# A nanobody against a YopX protein domain-containing protein

The target is a YopX protein domain-containing protein from Bacteroidota.

Target sequence: MSIDLTGKRVLRLTLSKKPFEVMVTGEKDFEHRKKGKWIESRLFDKKGNKRDYDLVLFFNGYGNDKPYFIVEYKGFEVYDKCVSLMSFYNGLTVDARIGDYIIQLGKILEIGNYDNRKHTSL

Starting nanobody, numbered sequentially along the chain: EVQLLESGGGEVQPGGSLRLSCAASGFTISDYIMSWYRQAPGKQREWVSTITQEDYTVYAESVKGRFTISRDNAKNTLYLQMSSLRAEDTAVYYCAAKHYPDRRPLARIGVNGRYWGQGTLVTVKP

Here is the predicted structure of the unmutated complex.
Amino acid sequence: MSIDLTGKRVLRLTLSKKPFEVMVTGEKDFEHRKKGKWIESRLFDKKGNKRDYDLVLFFNGYGNDKPYFIVEYKGFEVYDKCVSLMSFYNGLTVDARIGDYIIQLGKILEIGNYDNRKHTSL
Amino acid sequence: EVQLLESGGGEVQPGGSLRLSCAASGFTISDYIMSWYRQAPGKQREWVSTITQEDYTVYAESVKGRFTISRDNAKNTLYLQMSSLRAEDTAVYYCAAKHYPDRRPLARIGVNGRYWGQGTLVTVKP
Repeated sequence: MSIDLTGKRVLRLTLSKKPFEVMVTGEKDFEHRKKGKWIESRLFDKKGNKRDYDLVLFFNGYGNDKPYFIVEYKGFEVYDKCVSLMSFYNGLTVDARIGDYIIQLGKILEIGNYDNRKHTSL
Repeated sequence: EVQLLESGGGEVQPGGSLRLSCAASGFTISDYIMSWYRQAPGKQREWVSTITQEDYTVYAESVKGRFTISRDNAKNTLYLQMSSLRAEDTAVYYCAAKHYPDRRPLARIGVNGRYWGQGTLVTVKP
């Protein structure tokens, strides 16, 4: 990991293979999470206020040397629309329901331990 | 406003090469995630390759090792170098830019802005 995270507020999340594949390309620039204690503890403080972050660090799985990417945090919203099914090129579907959390993402800052490499285009 | 203009398509023999270009105006491509997609007759549009703002590149398995995505920031132009072309590569190729508007409405959850070019036809003949 080459980016310096010192002093940054980092939201750390784990993805399975299919979400990771479409998010690491920017195809899917949000993360969908159903309501639950774990994600709510990361999104809200004990007083119920939204936590703020600078970055999101996504890992593909658990363990050492797992693929990761680092992306700008753009907040989250509680989904308030009718049921929406979204499909992606690798067969991933996302079925967002009212009350689910949508974490919005910005610029991809780093990709590591993933079968790609920074292109030298100078 | 924002425009993407693809060029470089044409007819080529199997095993041949082409370089596609996508000239961008109205934005700076180095600030955007840039991608190539393609659509063969009777098929859904499929993702081909992406280059991130930090020059990380990712490829669809079907083109890995044969296609190279790149950009020239001075010319504000995205490229796709295609080699070892096959009949299944015949398609209209589209340039796309991932847009993040400065004032995204809070109620537009999961909505992504993407700018598209008009496409350029690549035909690989037997």

All structures and binding outcomes here are computed predictions, not measurements.

## The CDR3 loop

Round 1. The binder's D102 has no stable contact with the target. Briefly: what does D102E do to predicted binding?

Result: It improves it, and the swap is kept. E102 finds no lasting partner either, though binder T52 now rests against target I108. The contacts do not clearly explain the gain.

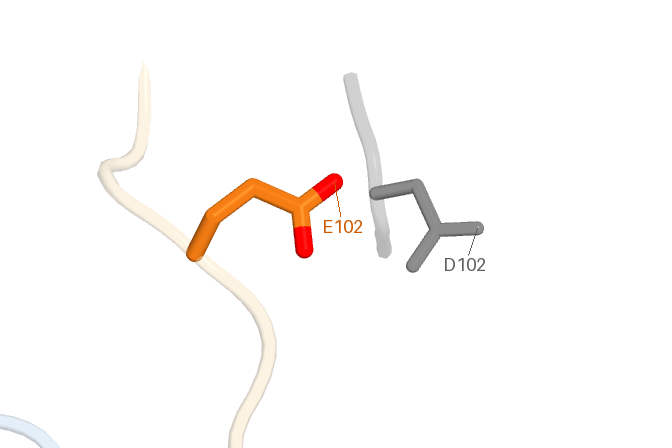
D102E, with the old binder overlaid on the new pose and no target residue near enough to draw; close-ups show old side chains gray, new ones orange and target residues blue. Dashes in these pictures mark polar contacts in a single prediction; some don't hold up in repeat predictions, and the text doesn't count them.

Round 2. Binder R103 and R104 form salt bridges with target E77 and D29, respectively. Is the R103Y/R104Y variant predicted to bind less well than the best design so far?

Result: Yes, less well. Both bridges vanish, though Y104 retains a backbone hydrogen bond to target Q104. Removing two positive charges beside acidic residues is a plausible cause, but the swaps cannot be judged separately.

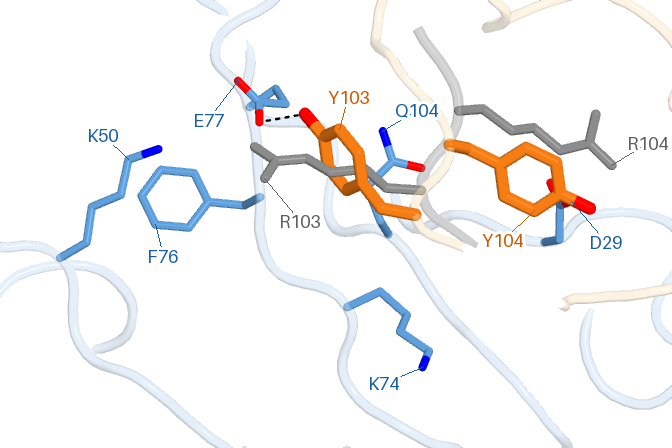
R103Y/R104Y with target D29, E77 and Q104.

Round 3. Binder Y100 lies against target G26, D29, G106 and K107, while binder A107 grazes target K81. True or false: Y100R/A107T strengthens predicted binding.

Result: False; it gets weaker. R100 hydrogen-bonds to the target's G106 backbone but loses G26 and K107, and T107 settles against target K81. The ring may cover this patch better than arginine does, though either swap could be responsible.

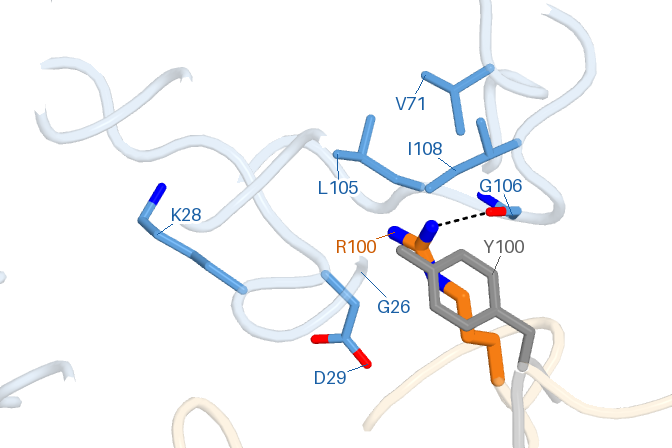
Y100R with target G26, D29 and G106.

## CDR2 and CDR3 together

Round 4. Binder T57 hydrogen-bonds to the backbone of target R117, and binder I109 sits against target F30 and I102. Is it true that T57V/I109R would leave modelled binding unaffected?

Result: No, it would drop, and the pose shifts. V57 only brushes target N116, while R109 turns to target D29 and Q104. These new polar contacts apparently cannot repay the lost hydrogen bonds and hydrophobic packing.

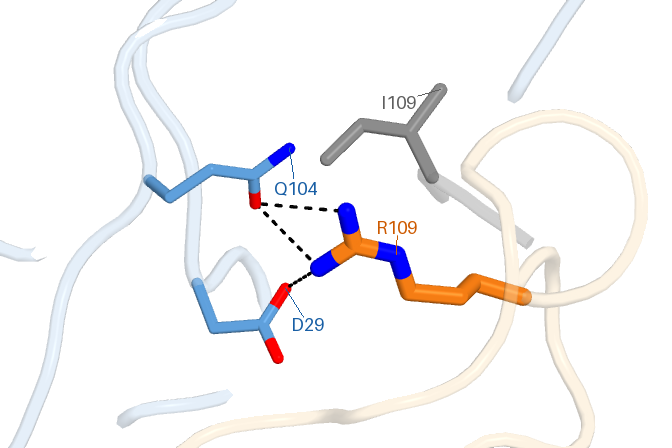
I109R with target D29 and Q104, the old binder overlaid on the new pose.

Round 5. Binder T52 touches target I108, and binder G110 just reaches target F30 and M86. Briefly: how does T52Y/G110F affect predicted binding?

Result: It impairs it greatly. No reliable pose emerges, so new contacts are unknown. Both swaps put large rings in place of small residues, which suggests crowding at one or both sites.

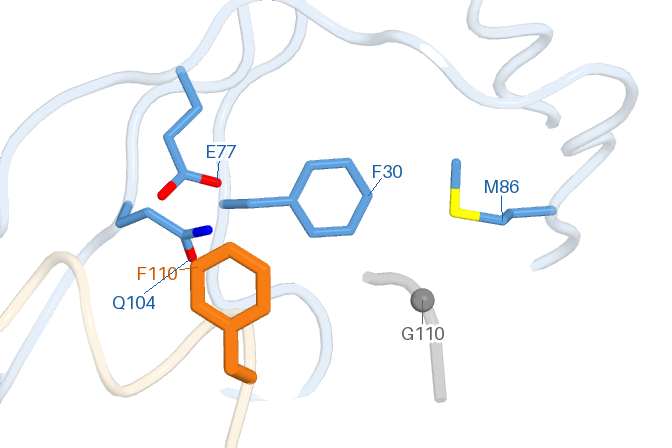
G110F overlaid on the earlier pose, with target F30, E77, M86 and Q104.

Round 6. Binder Y56 lies along target E110, I111 and K118, and binder Y100 covers the patch around target G106. Is Y56N/Y100R expected to bind less well than the best design so far?

Result: Yes, less well. N56 keeps only target I111, while R100 bonds to the target's G106 backbone and touches I108. Binder D55 and T57 lose their hydrogen bonds to the target. Arginine at 100 is again a suspect, but again has company.

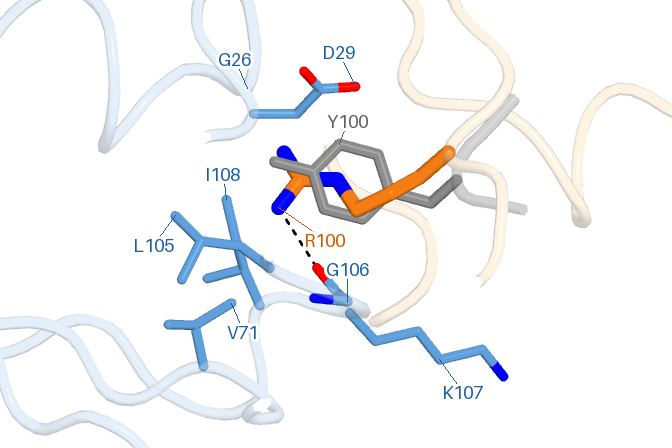
Y100R with target D29, G106, K107 and I108.

## CDR1 and CDR2

Round 7. Binder I33 skims target T25, G26 and I108, and binder D55 shares a backbone hydrogen bond with target H119. True or false: I33L/D55G strengthens computed binding.

Result: True, it improves, and both swaps carry forward. L33 makes the same faint contacts, and G55 lets go of the target. The contacts do not explain the gain, though glycine might let the loop relax.

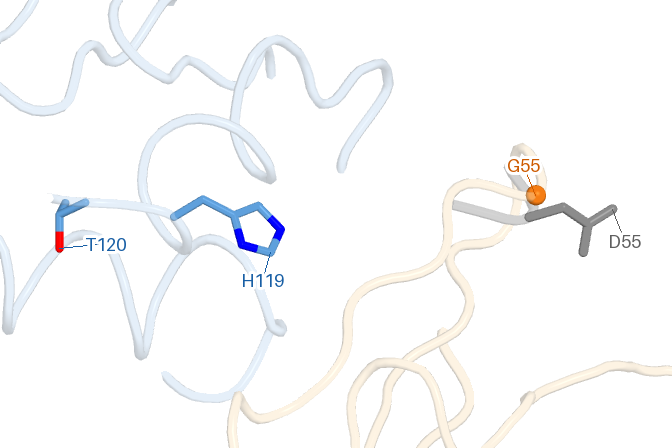
D55G with target H119 and T120.

Round 8. Binder Y56 now touches target E110 and I111, while binder Y59 has no consistent partner. Is it true that Y56D/Y59F would leave predicted binding unaffected?

Result: No, it would rise, and both swaps are kept. D56 hydrogen-bonds to the target's I111 backbone and N116, and forms a salt bridge with its K118. F59 stays unengaged, so this polar network is the likelier cause, though the pair changes together.

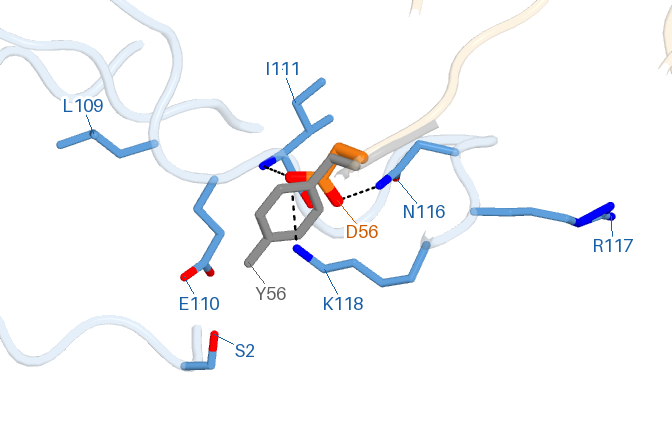
Y56D with target E110, I111, N116 and K118.

Round 9. Binder E54 forms a salt bridge with target K107 and leans on target L109. Briefly: E54D and predicted binding?

Result: The swap impairs it severely. D54 loses both contacts and makes only a backbone hydrogen bond to target K118. The charge is the same, so glutamate's extra carbon probably supplies necessary reach.

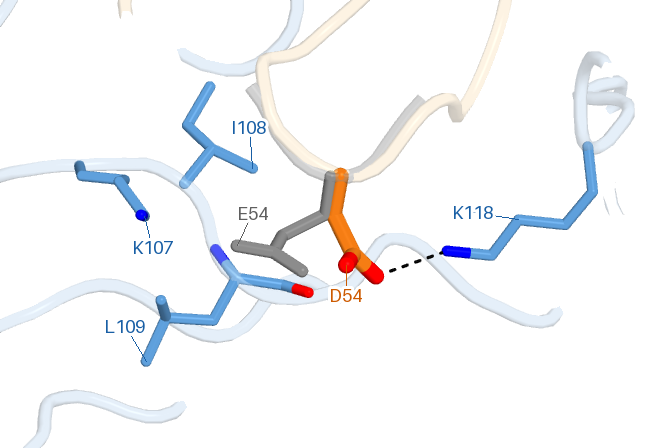
E54D with target K107, L109 and K118.

## Across the three loops

Round 10. Binder E102 now forms a salt bridge with target K74, and binder R103 lightly contacts target K74, E77 and Q104. Is E102Q/R103L predicted to bind less well than the best design so far?

Result: Yes, less well. Q102 loses the bridge, while L103 keeps the same light contacts. Lost charge pairing is a reasonable explanation, with either swap possibly contributing.

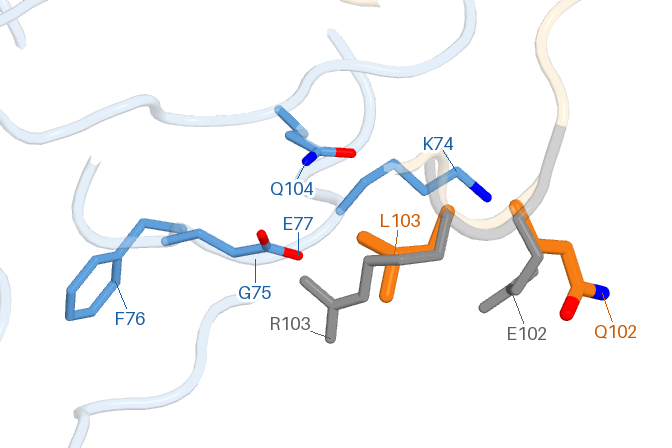
E102Q/R103L with target K74, E77 and Q104.

Round 11. Binder D56 holds its polar network with target I111, N116 and K118. True or false: D56F strengthens modelled binding.

Result: False; it weakens. F56 spreads over target L109, E110 and I111, but its ring cannot make the hydrogen bonds or salt bridge. This single swap suggests that those bonds are worth more here than aromatic packing.

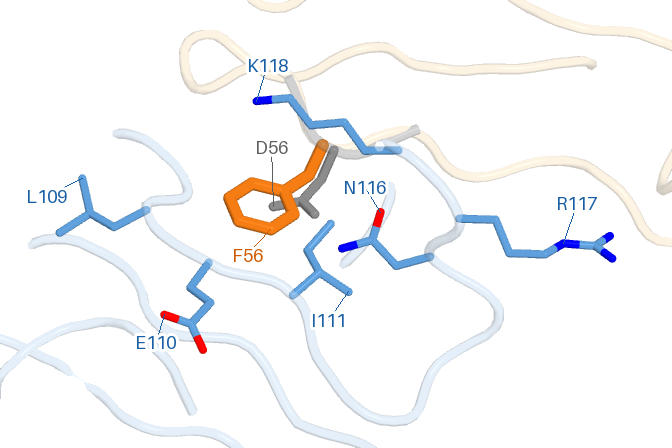
D56F with target L109, E110, I111, N116 and K118.

Round 12. Binder L33 rests on target T25 and G26, and binder K98 forms a salt bridge with target D29. Is it true that L33Y/K98N would leave computed binding unaffected?

Result: No, it would drop sharply. The variant cannot be placed on the target with confidence. Added bulk at 33, lost charge at 98, or both could be to blame.

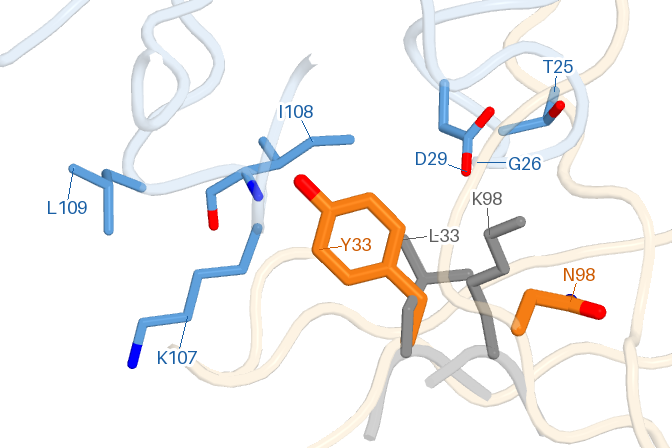
L33Y/K98N overlaid on the earlier pose, with target T25, G26 and D29.

## Around the target's E27, D29 and K107

Round 13. Binder Q53 lies against target K107. Briefly: what does Q53E do to predicted binding?

Result: It has no appreciable effect, and Q53 stays. E53 touches the same lysine without forming a salt bridge, which may be why the charge adds little.

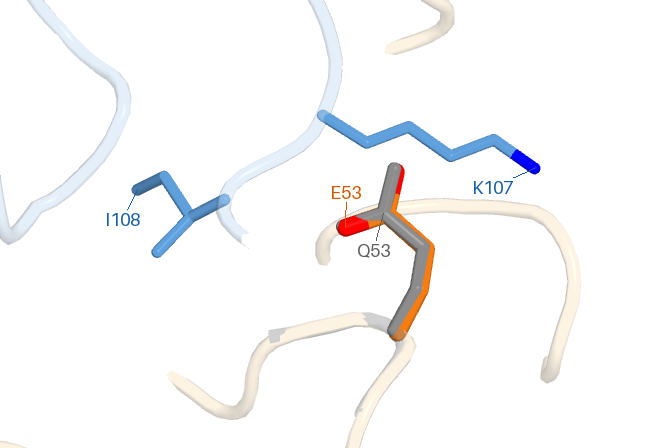
Q53E with target K107 and I108.

Round 14. Binder R114 makes only glancing contact with target E27. Is the R114F variant expected to bind less well than the best design so far?

Result: No, it is predicted to bind better, and the swap is kept. F114 packs against target E27. Binder K98 gains a hydrogen bond to the target's G26 backbone, losing its packing against D29 but keeping that salt bridge. The ring may offer a steadier surface than flexible arginine.

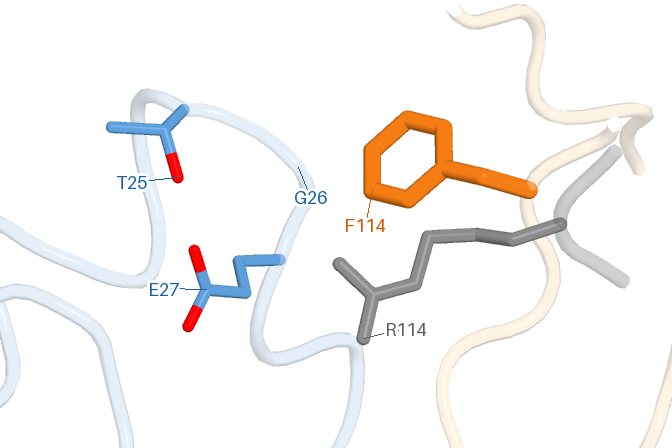
R114F with target T25, G26 and E27.

Round 15. Binder K98 now engages both the target's G26 backbone and its D29. True or false: K98T strengthens predicted binding.

Result: False; it gets far weaker, and no dependable pose remains. Short, uncharged threonine probably cannot replace either interaction, which points to this lysine as an anchor.

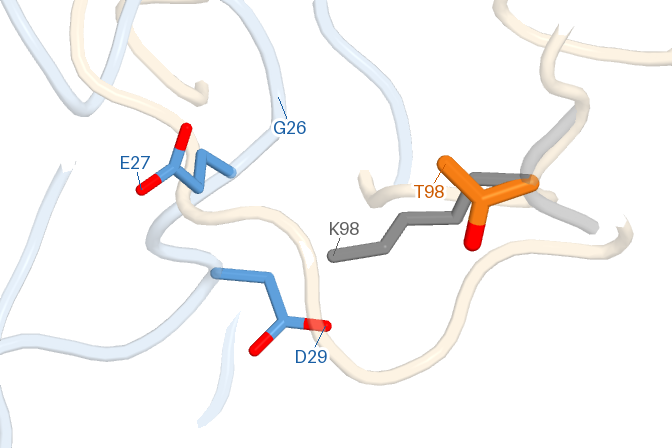
K98T overlaid on the earlier pose, with target G26, E27 and D29.

Round 16. Binder Q53 still touches target K107. With F114 now in the binder, is it true that Q53E would leave modelled binding unaffected?

Result: Yes, essentially unaffected, so Q53 remains. E53 keeps the contact and adds a hydrogen bond to the target's I108 backbone, with no evident benefit.

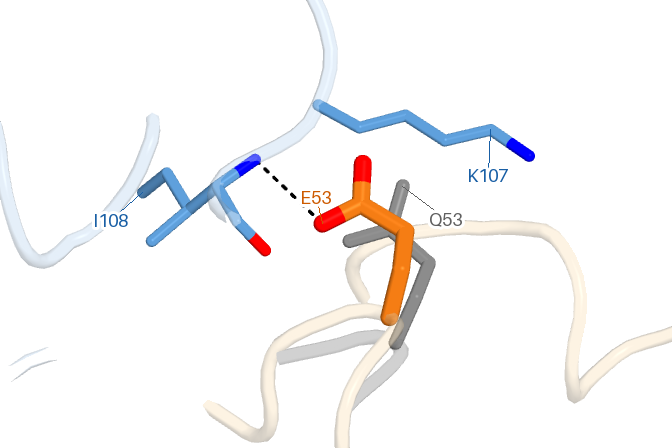
Q53E beside target K107 and I108.

Round 17. Binder R104 has a salt bridge with target D29 and a backbone hydrogen bond to target Q104. Briefly: R104K and predicted binding?

Result: There is little or no effect, and R104 stays. K104 has no persistent contact, and other interactions disappear, including the bridge from binder E54 to target K107. The contacts do not explain this tolerance, though keeping the positive charge may help.

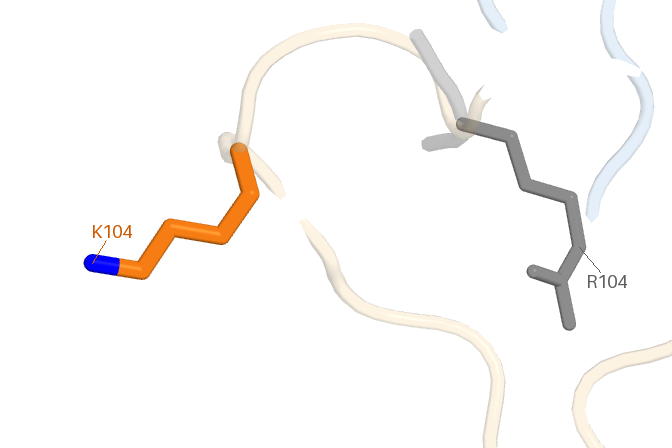
R104K, with the old binder overlaid on the new pose and no target residue near enough to draw.

## The whole interface

The best design overall comes from round 14 and carries I33L/D55G/Y56D/Y59F/D102E/R114F. It is predicted to bind far better than the start, with a confidently modelled interface.

Its sequence: EVQLLESGGGEVQPGGSLRLSCAASGFTISDYLMSWYRQAPGKQREWVSTITQEGDTVFAESVKGRFTISRDNAKNTLYLQMSSLRAEDTAVYYCAAKHYPERRPLARIGVNGFYWGQGTLVTVKP

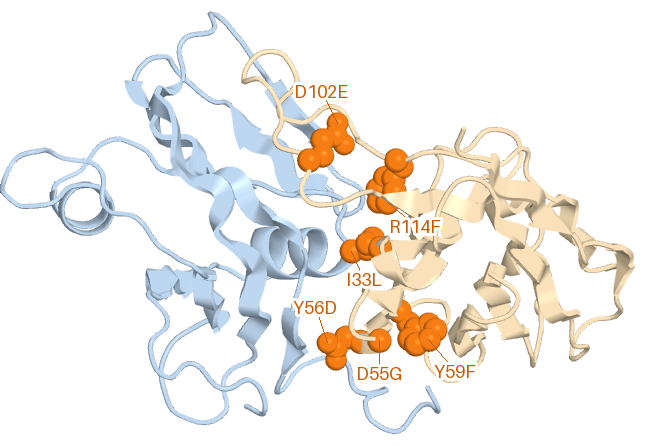
The final complex, with the target pale blue, the binder pale orange and side chains that differ from the start as orange spheres.

The predictions favor well-placed charges on the binder: lysine at 98 for target G26 and D29, glutamate at 54 for target K107 and L109, and aspartate at 56 beside the target's I111 backbone. They also prefer phenylalanine to arginine at binder position 114, against target E27.

Paired swaps give less certain support for the binder's aromatic Y100, hydrophobic I109, charged E102 and R103, and the L33/G55 combination. Binder position 53 accepts glutamine or glutamate, and 104 accepts arginine or lysine.

The predictions argue against shortening the binder's side chains at 54 or 98, putting phenylalanine at 56, removing the positive charges at both 103 and 104, or placing large rings at 52 and 110 together.